# Editing an antibody Fv against a bacterial YCII-related protein

The starting design is an antibody Fv set against a bacterial YCII-related domain-containing protein. Its heavy chain (HC) lies mainly on a helix and the hydrophobic patch beside it, while its light chain (LC) meets neighboring loops and charged side chains.

Target: MFVLLLKFSDNKAQAVQFMDGHKAWIQRGLQDGIFLLIGSLQPNRGGGILAHNTTLSDLERRVRDDPFVAEKVVTAEILEITPTMADTRLEFLLG

Starting design: VH: QITLKESGPTLVKPTQTLTLTCTFSGFSHDEAFLEDSWIRQPPGKALEWLASIDYDDHKFYNPSLKSRLTVTKDTSKNQVVLTMTNMDPVDTATYYCARDRLSNEVYWGQGTLVTVSS VL: DIQMTQSPSSLSTSVGDRVTITCRASQDIDDDLAWYQQKPGKAPKLLIYDATKLQSGVASRFSGSGSGTDFTFTISSLQPEDVATYFCQQDRRYPFTFGQGTKLEIK

The two are predicted to dock like this:
């Protein structure tokens, strides 16, 4: 599974302009079953996404389609986690 | 013109609950990345952050005061409301509301002095 | 909580002088620091955000530098209208915290 960090850059003022495209990109990730959780990096640092059911290369390709990434509103960092232990509600990630 | 205006009582007795309202005007309808905050300043002392509420309705509280604070937003009235319970004379301060977008588009109200005295 | 320590607490100097105020964070805050000006009975006014970036409409004699834990605010040539209290604020982590301020006066 992956942690995707979308950290605001010096171009963050452009975020409002590209917000609709960014939201549509998030919805596609949810609909495709790739994104598990989307939230804000606090305080006001950007976005965070938990992703699964994908490879690193496929996820990198998906991330490039985000208007925030394409227009450099954010910089993307992808962290891979191999799950070792999980709450019973998340045990599906272990296997 | 963009303005913020704090309103509420200026005199409160110890143990009473303070309710302050911040009314916003002159802002566009685009709420993306807005964060609204309440900050107080006791006479002659440093500013103290109390609470914030963001455009997604996430709420953040100063841990030292969290049990006494509630922040809410009424988007239909362009208002943010702070409630602070069990007021004490040490809570005497000027209370400000502020709005920012991504930490570089910042607006402050003029503040309202709240005196807590029997 | 991140404690912000400001120095000096007060400063009296002459028009045209260079003014330097320092702010130290109790832990690393990268560049997540703002500098504010506050005149008596008025709301704070943002001058510098992200440690070094000048807010729109603010005079170029104001500047900020530093990162991590040590930050400096500078007025290159003091003007009469710069008489105020100046303070720093970190926005790296909740709770947001402020320096106690530096009261700037003209001799």
């Amino acid at each position: 599974m992956f942690v995707l960090l979308l950290k605001f850059s010096d171009n963050k003022a452009q975020a409002v302009q590209f917000m609709d495209g960014h939201k549509a990109w998030i919805q596609r990730g949810l609909q495709d079953g790739i994104f598990l959780l989307i939230g804000s990096l606090q305080p006001n640092r950007g976005g965070g996404i938990l992703a699964h059911n994908t490879t690193l290369s496929d996820l990198e390709r998906r991330v490039r389609d985000d208007p925030f990434v394409a227009e450099k509103v954010v910089t993307a960092e992808i962290l891979e986690i191999t799950p070792t232990m999980a709450d019973t509600r998340l045990e599906f990630l272990l296997g | 013109q963009i303005t913020l205006k704090e309103s509420g009582p200026t005199l409160v007795k110890p143990t009473q609950t303070l309710t302050l309202t911040c009314t916003f005007s002159g802002f566009s309808h685009d709420e993306a990345f807005l964060e609204d905050s309440w900050i107080r300043q006791p006479p002659g002392k440093a500013l103290e952050w109390l609470a914030s509420i963001d455009y997604d309705d996430h709420k953040f509280y100063n841990p030292s005061l969290k049990s006494r604070l509630t922040v809410t937003k009424d988007t239909s009235k362009n208002q943010v409301v702070l409630t602070m319970t069990n007021m004490d004379p040490v809570d005497t301060a000027t209370y400000y509301c502020a709005r920012d977008r991504l930490s570089n588009e910042v607006y402050w109200g003029q503040g309202t002095l709240v005196t807590v005295s029997s | 909580d991140i404690q912000m320590t400001q120095s000096p607490s007060s400063l009296s100097t002459s028009v045209g002088d260079r003014v330097t105020i320092t702010c130290r964070a109790s832990q690393d805050i990268d560049d997540d620091l703002a500098w504010y000006q506050q005149k008596p009975g008025k709301a704070p006014k943002l001058l510098i955000y992200d440690a070094t970036k000048l807010q729109s409409g603010v005079a170029s004699r104001f500047s900020g530098s530093g990162s991590g834990t040590d930050f400096t605010f500078t007025i290159s040539s003091l003007q009469p209208e710069d008489v105020a209290t100046y303070f720093c604020q970190q926005d790296r982590r909740y709770p947001f915290t402020f320096g106690q301020g530096t009261k700037l006066e003209i001799k």

All structures and binding effects here are computed estimates, untested by experiment. Numbering is sequential along each chain, and residues without an HC or LC label belong to the target.

HC F33 rests against target F8, A15, M19 and F68, and HC L102 lies against F8 and K12. LC D50 pairs with K12 and LC K53 with D10. LC D32 and LC D91 form salt bridges to R45, while LC Y94 and LC F96 cover P43. Each candidate is made from the best design so far, the template, and compared with it.

## 1. HC N104I

The first edit puts isoleucine at HC N104, a CDR-H3 residue with no lasting target contact. Computed binding goes up, and this candidate becomes the template. The isoleucine lies against K12 and A13 on the helix, and HC E35 gains a hydrogen bond to N44. A nonpolar side chain probably suits the alanine methyl and the lysine's hydrocarbon stem.

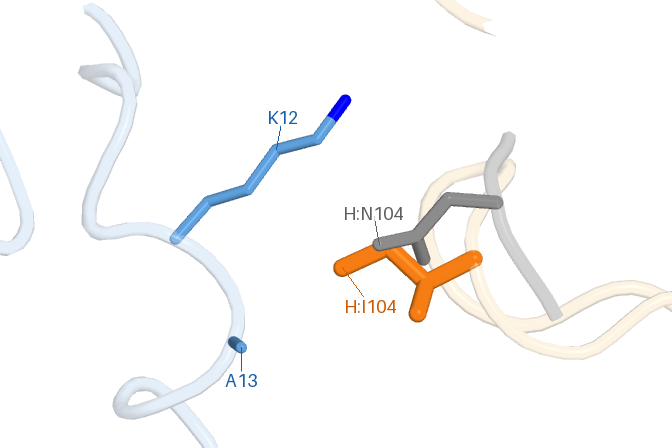
HC N104I beside target K12 and A13, with the old side chain gray, the new one orange and target residues blue. Here and below, any dashes link polar atoms that lie close in one sampled model; the text goes by what most predictions agree on, which may be fewer bonds.

## 2. HC L102Q

Glutamine replaces HC L102, which contacts F8 and K12 and makes a backbone hydrogen bond with K12. The candidate is a poorer predicted binder. Both K12 interactions survive, but the F8 contact goes, and several others are gained or lost elsewhere. The polar amide is likely a poor substitute for leucine beside an aromatic ring.

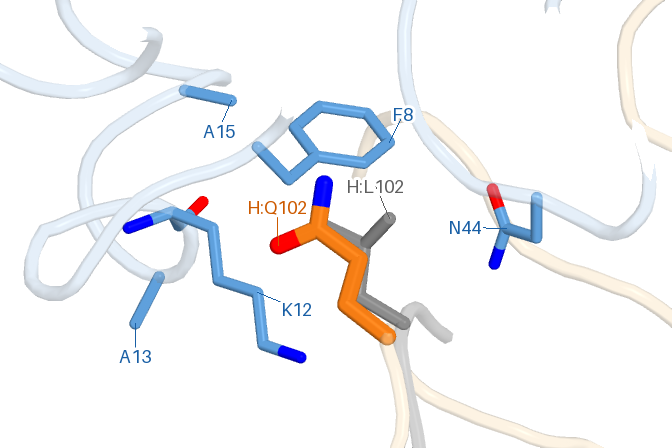
HC L102Q with target F8, K12, A13, A15 and N44.

## 3. HC L102G

This edit removes the same leucine's side chain from F8 and K12 altogether. Computed binding goes down. Glycine only grazes K12 and N44, and HC I104 comes away from K12. Lost packing and a more flexible loop could both contribute, and the template keeps its leucine.

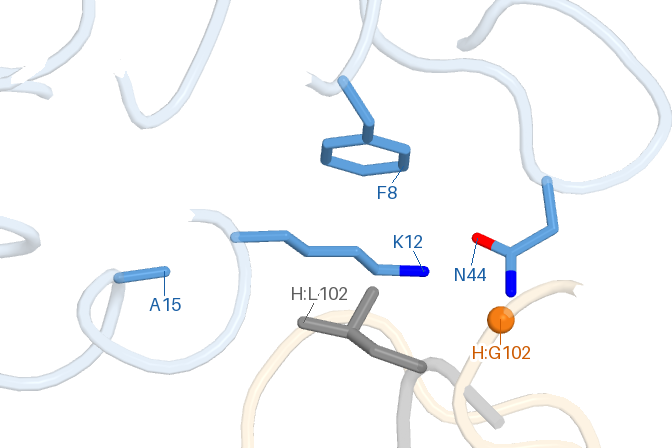
HC L102G with target F8, K12, A15 and N44.

## 4. HC H58T, LC R92K and LC Y94E

Before these edits, HC H58 brushes Q42, LC R92 sits near the similarly charged R45, and LC Y94 leans on P43. The combination is inferior by the score. Neither threonine nor glutamate holds a contact, and lysine, still positive, only skims P43 and R45. Losing the ring against proline is a plausible cost, though the three effects cannot be separated.

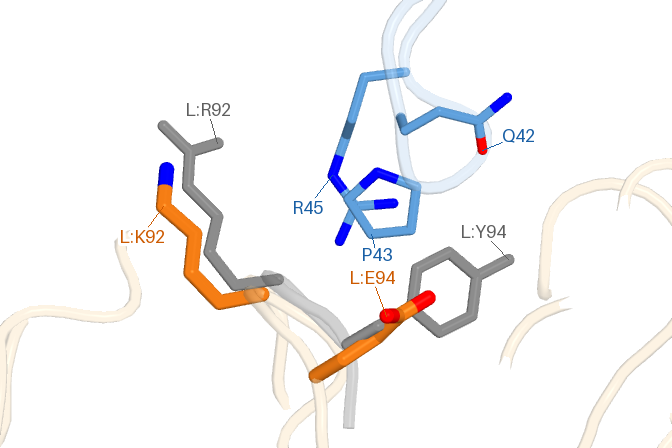
LC R92K and LC Y94E with target Q42, P43 and R45.

## 5. HC D30N and LC D91N

Two aspartates become asparagines: HC D30, at the edge of V16, and LC D91, which holds R45 through a salt bridge and a backbone hydrogen bond. Predicted binding is essentially unchanged, so the template stays. HC N30 still just reaches V16, and LC N91 keeps only the hydrogen bond. This salt bridge seems dispensable, perhaps because LC D32 also pairs with R45.

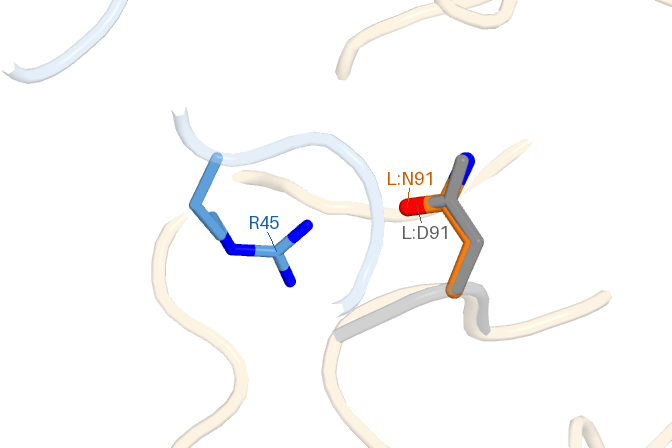
LC D91N beside target R45.

## 6. HC L102D and LC D32G

Aspartate replaces the leucine on F8 and K12, while glycine replaces LC D32, which lies along R45 and pairs with its charge. The candidate is predicted to bind far worse. It has no reliable modeled placement, so new contacts cannot be read. Disturbing a hydrophobic contact and a salt bridge together may be too much for this interface.

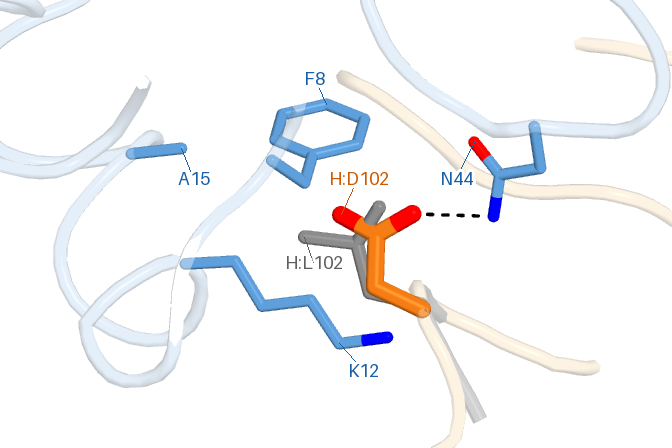
HC L102D with target F8, K12, A15 and N44.

## 7. LC F96W

In CDR-L3, LC F96 sits against P43, and this edit enlarges it to tryptophan. The result is a poorer predicted binder. Despite its size, the indole makes only glancing contact with the proline, suggesting that it cannot settle where the phenyl ring does.

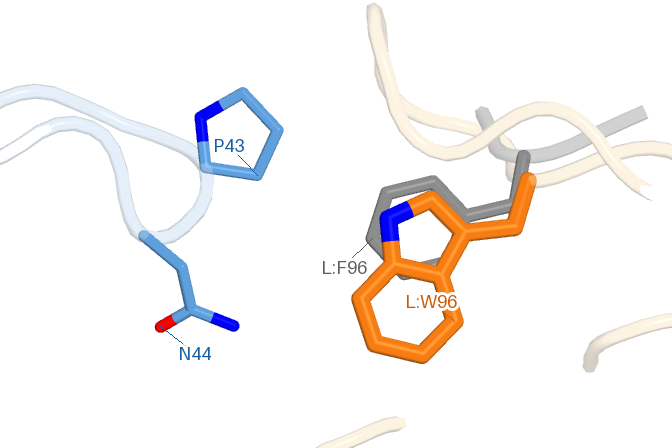
LC F96W with target P43 and N44.

## 8. LC F96T

The same phenylalanine on P43 now becomes a small, polar threonine. Computed binding goes down, and the new side chain has no persistent contact. With both a larger and a smaller replacement falling short, phenylalanine appears to offer a good fit to the proline.

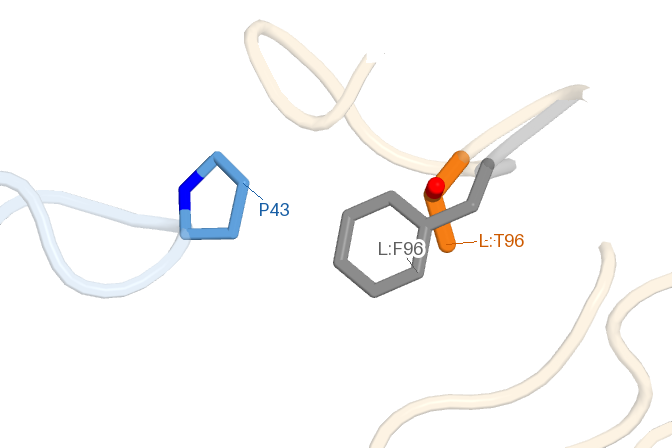
LC F96T beside target P43.

## 9. HC R101L and LC Y94Q

These edits replace the arginine lying on V16 and the tyrosine lying on P43. The pair is predicted to bind worse. Leucine maintains the V16 contact, but glutamine scarcely reaches P43, and LC D32 loses its packing against R45. Uncovering the proline is again a possible cause, although the arginine edit may contribute.

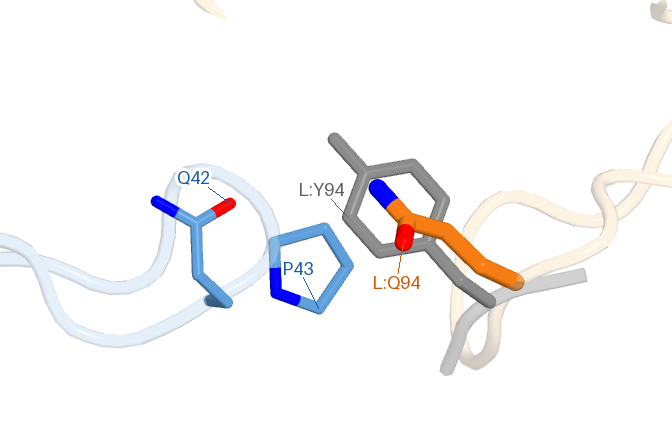
LC Y94Q with target Q42 and P43.

## 10. HC F33W, LC D32Q and LC Y94N

Here the edits reach HC F33 on the hydrophobic patch, LC D32 on R45 and LC Y94 on P43. Computed binding goes down sharply. Tryptophan keeps the patch contacts and adds V16, glutamine trades the R45 salt bridge for a hydrogen bond, and asparagine leaves P43. The bridge from LC K53 to D10 also breaks. The LC losses could explain the drop, but the bulkier tryptophan cannot be cleared.

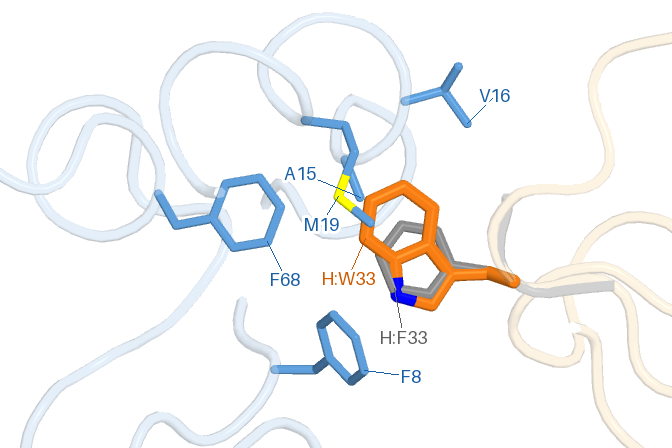
HC F33W with target F8, A15, V16, M19 and F68.

## 11. HC F60Y, HC I104D and LC D91S

In the template, HC F60 contacts Q42, HC I104 covers K12 and A13, and LC D91 holds R45. Editing all three gives a much poorer predicted binder. Tyrosine adds a hydrogen bond to Q42, but aspartate merely brushes A13, and serine gives up both R45 interactions. The likely costs are the helix packing and the backbone hydrogen bond that LC N91 preserves in candidate 5.

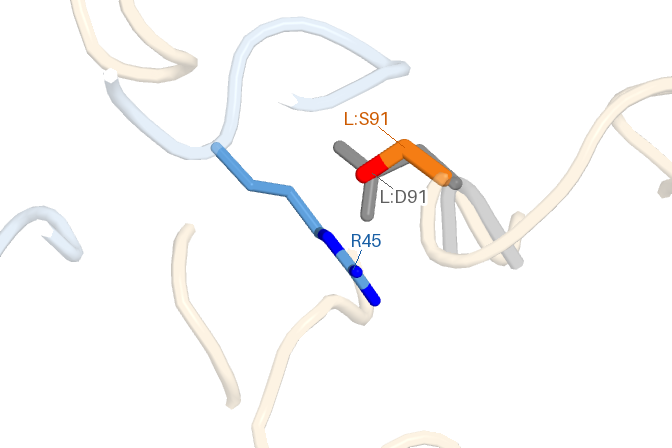
LC D91S beside target R45.

## 12. HC A32Y and HC E35Q

Both edits fall in CDR-H1, where HC A32 hardly reaches V16 and HC E35 hydrogen-bonds to N44. The candidate is superior by the score, and both edits enter the template. Tyrosine extends along the helix to M19 and K23 and hydrogen-bonds to D20, while glutamine only grazes N44. LC R92 gains a backbone hydrogen bond with R45, LC Y94 bonds to Q42, and LC D91 loses its salt bridge. Wider helix coverage is an attractive explanation, though neither edit is tested alone.

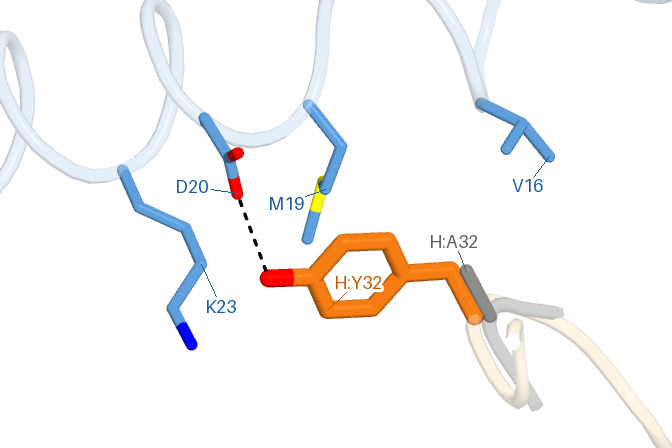
HC A32Y with target V16, M19, D20 and K23.

## 13. HC D100P and HC R101N

In CDR-H3, proline replaces an aspartate lightly touching N44, and asparagine replaces the arginine on V16. This candidate is far inferior by the score. The binder shifts: proline stays marginal at N44, asparagine holds no contact, HC Y32 loses its bond to D20, and HC F33 leaves A15 and M19. New contacts form at F8 and N44. Proline's constraint on the backbone, the missing arginine, or both may draw the HC away from the helix.

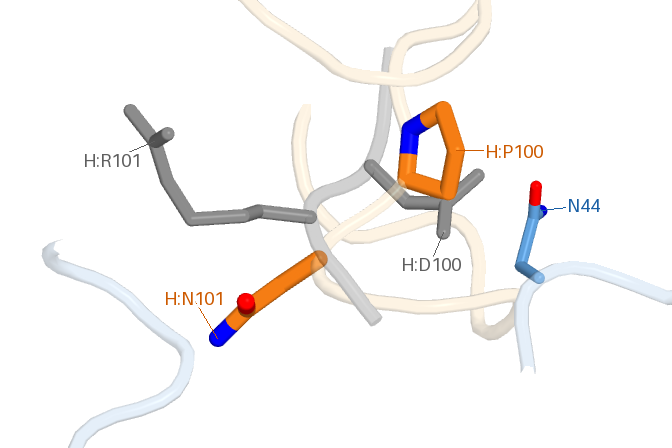
HC D100P and HC R101N near target N44, with the old binder laid onto the new pose.

## 14. HC D30N, HC F33L and HC D56E

Before these edits, HC D30 skims V16, HC F33 contacts F8, A15, M19 and F68, and HC D56 has no stable partner. Computed binding goes up, and all three edits pass into the template. Asparagine now rests on V16, leucine keeps F8 and M19, and glutamate just reaches S40. LC D91 regains its salt bridge as LC R92 loses its backbone bond. The smaller leucine might let the loop seat better, but the contacts do not reveal which edit helps.

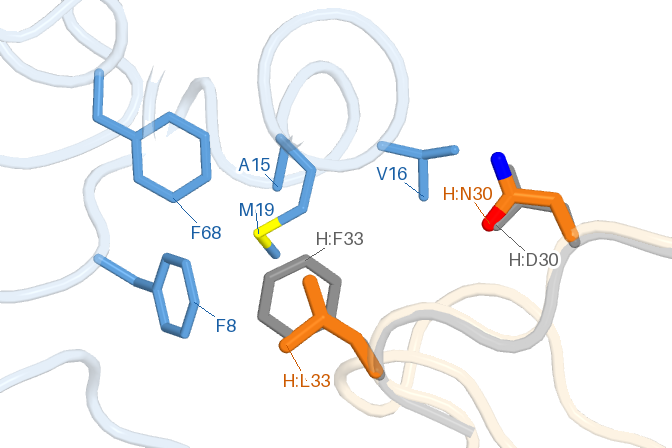
HC F33L and HC D30N with target F8, A15, V16, M19 and F68.

## 15. HC L102D

Aspartate again replaces the leucine on F8 and K12, this time as a single edit. The candidate is predicted to bind much worse. Aspartate still lies against K12 but loses F8 and the backbone hydrogen bond, and LC K53 parts from D10. Even with a lysine nearby, this site seems to need a nonpolar side chain, consistent with the glutamine and glycine results.

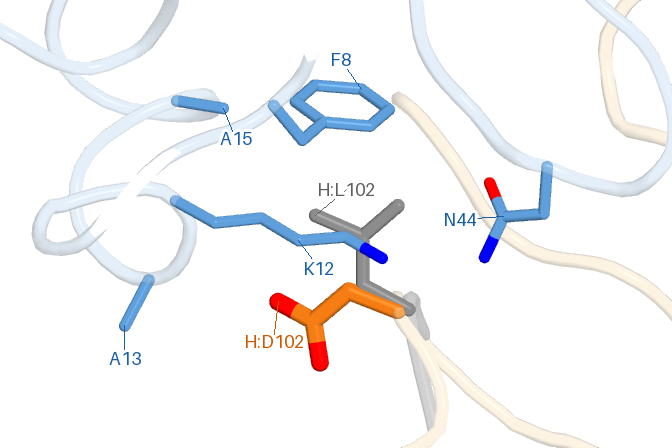
HC L102D with target F8, K12, A13, A15 and N44.

## The final design and what the target wants

Candidate 14 is the best overall, carrying HC D30N, HC A32Y, HC F33L, HC E35Q, HC D56E and HC N104I with an unchanged LC. It is a far better predicted binder than the start, and its modeled interface is moderately confident.

Final design: VH: QITLKESGPTLVKPTQTLTLTCTFSGFSHNEYLLQDSWIRQPPGKALEWLASIDYEDHKFYNPSLKSRLTVTKDTSKNQVVLTMTNMDPVDTATYYCARDRLSIEVYWGQGTLVTVSS VL: DIQMTQSPSSLSTSVGDRVTITCRASQDIDDDLAWYQQKPGKAPKLLIYDATKLQSGVASRFSGSGSGTDFTFTISSLQPEDVATYFCQQDRRYPFTFGQGTKLEIK

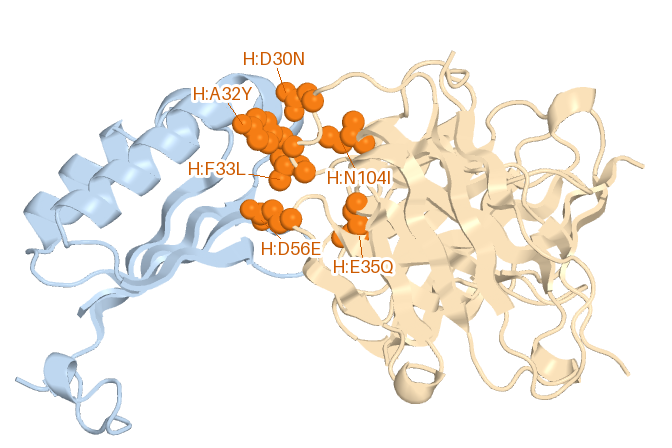
The final complex, with the target pale blue, the binder pale orange and side chains that differ from the start as orange spheres.

The predictions favor nonpolar coverage of F8 and the adjoining helix. The clearest evidence is for leucine at HC 102, against F8 and K12, and isoleucine at HC 104, against K12 and A13. Grouped edits also support tyrosine at HC 32, reaching M19, D20 and K23, and a moderately sized hydrophobic residue at HC 33.

On the LC side, they favor phenylalanine at LC 96 and, less certainly, tyrosine at LC 94, both against P43. At R45, aspartate at LC 32 looks worth keeping, while the backbone hydrogen bond from LC 91 may matter more than its charge. The salt bridges from LC D50 and LC K53 persist, but those residues are never edited.

By these predictions, the changes to avoid are polar residues or glycine at HC 102, and tryptophan or threonine at LC 96. Combinations that remove the LC 94 ring, put an acid at HC 104, or pair proline at HC 100 with asparagine at HC 101 also fare poorly.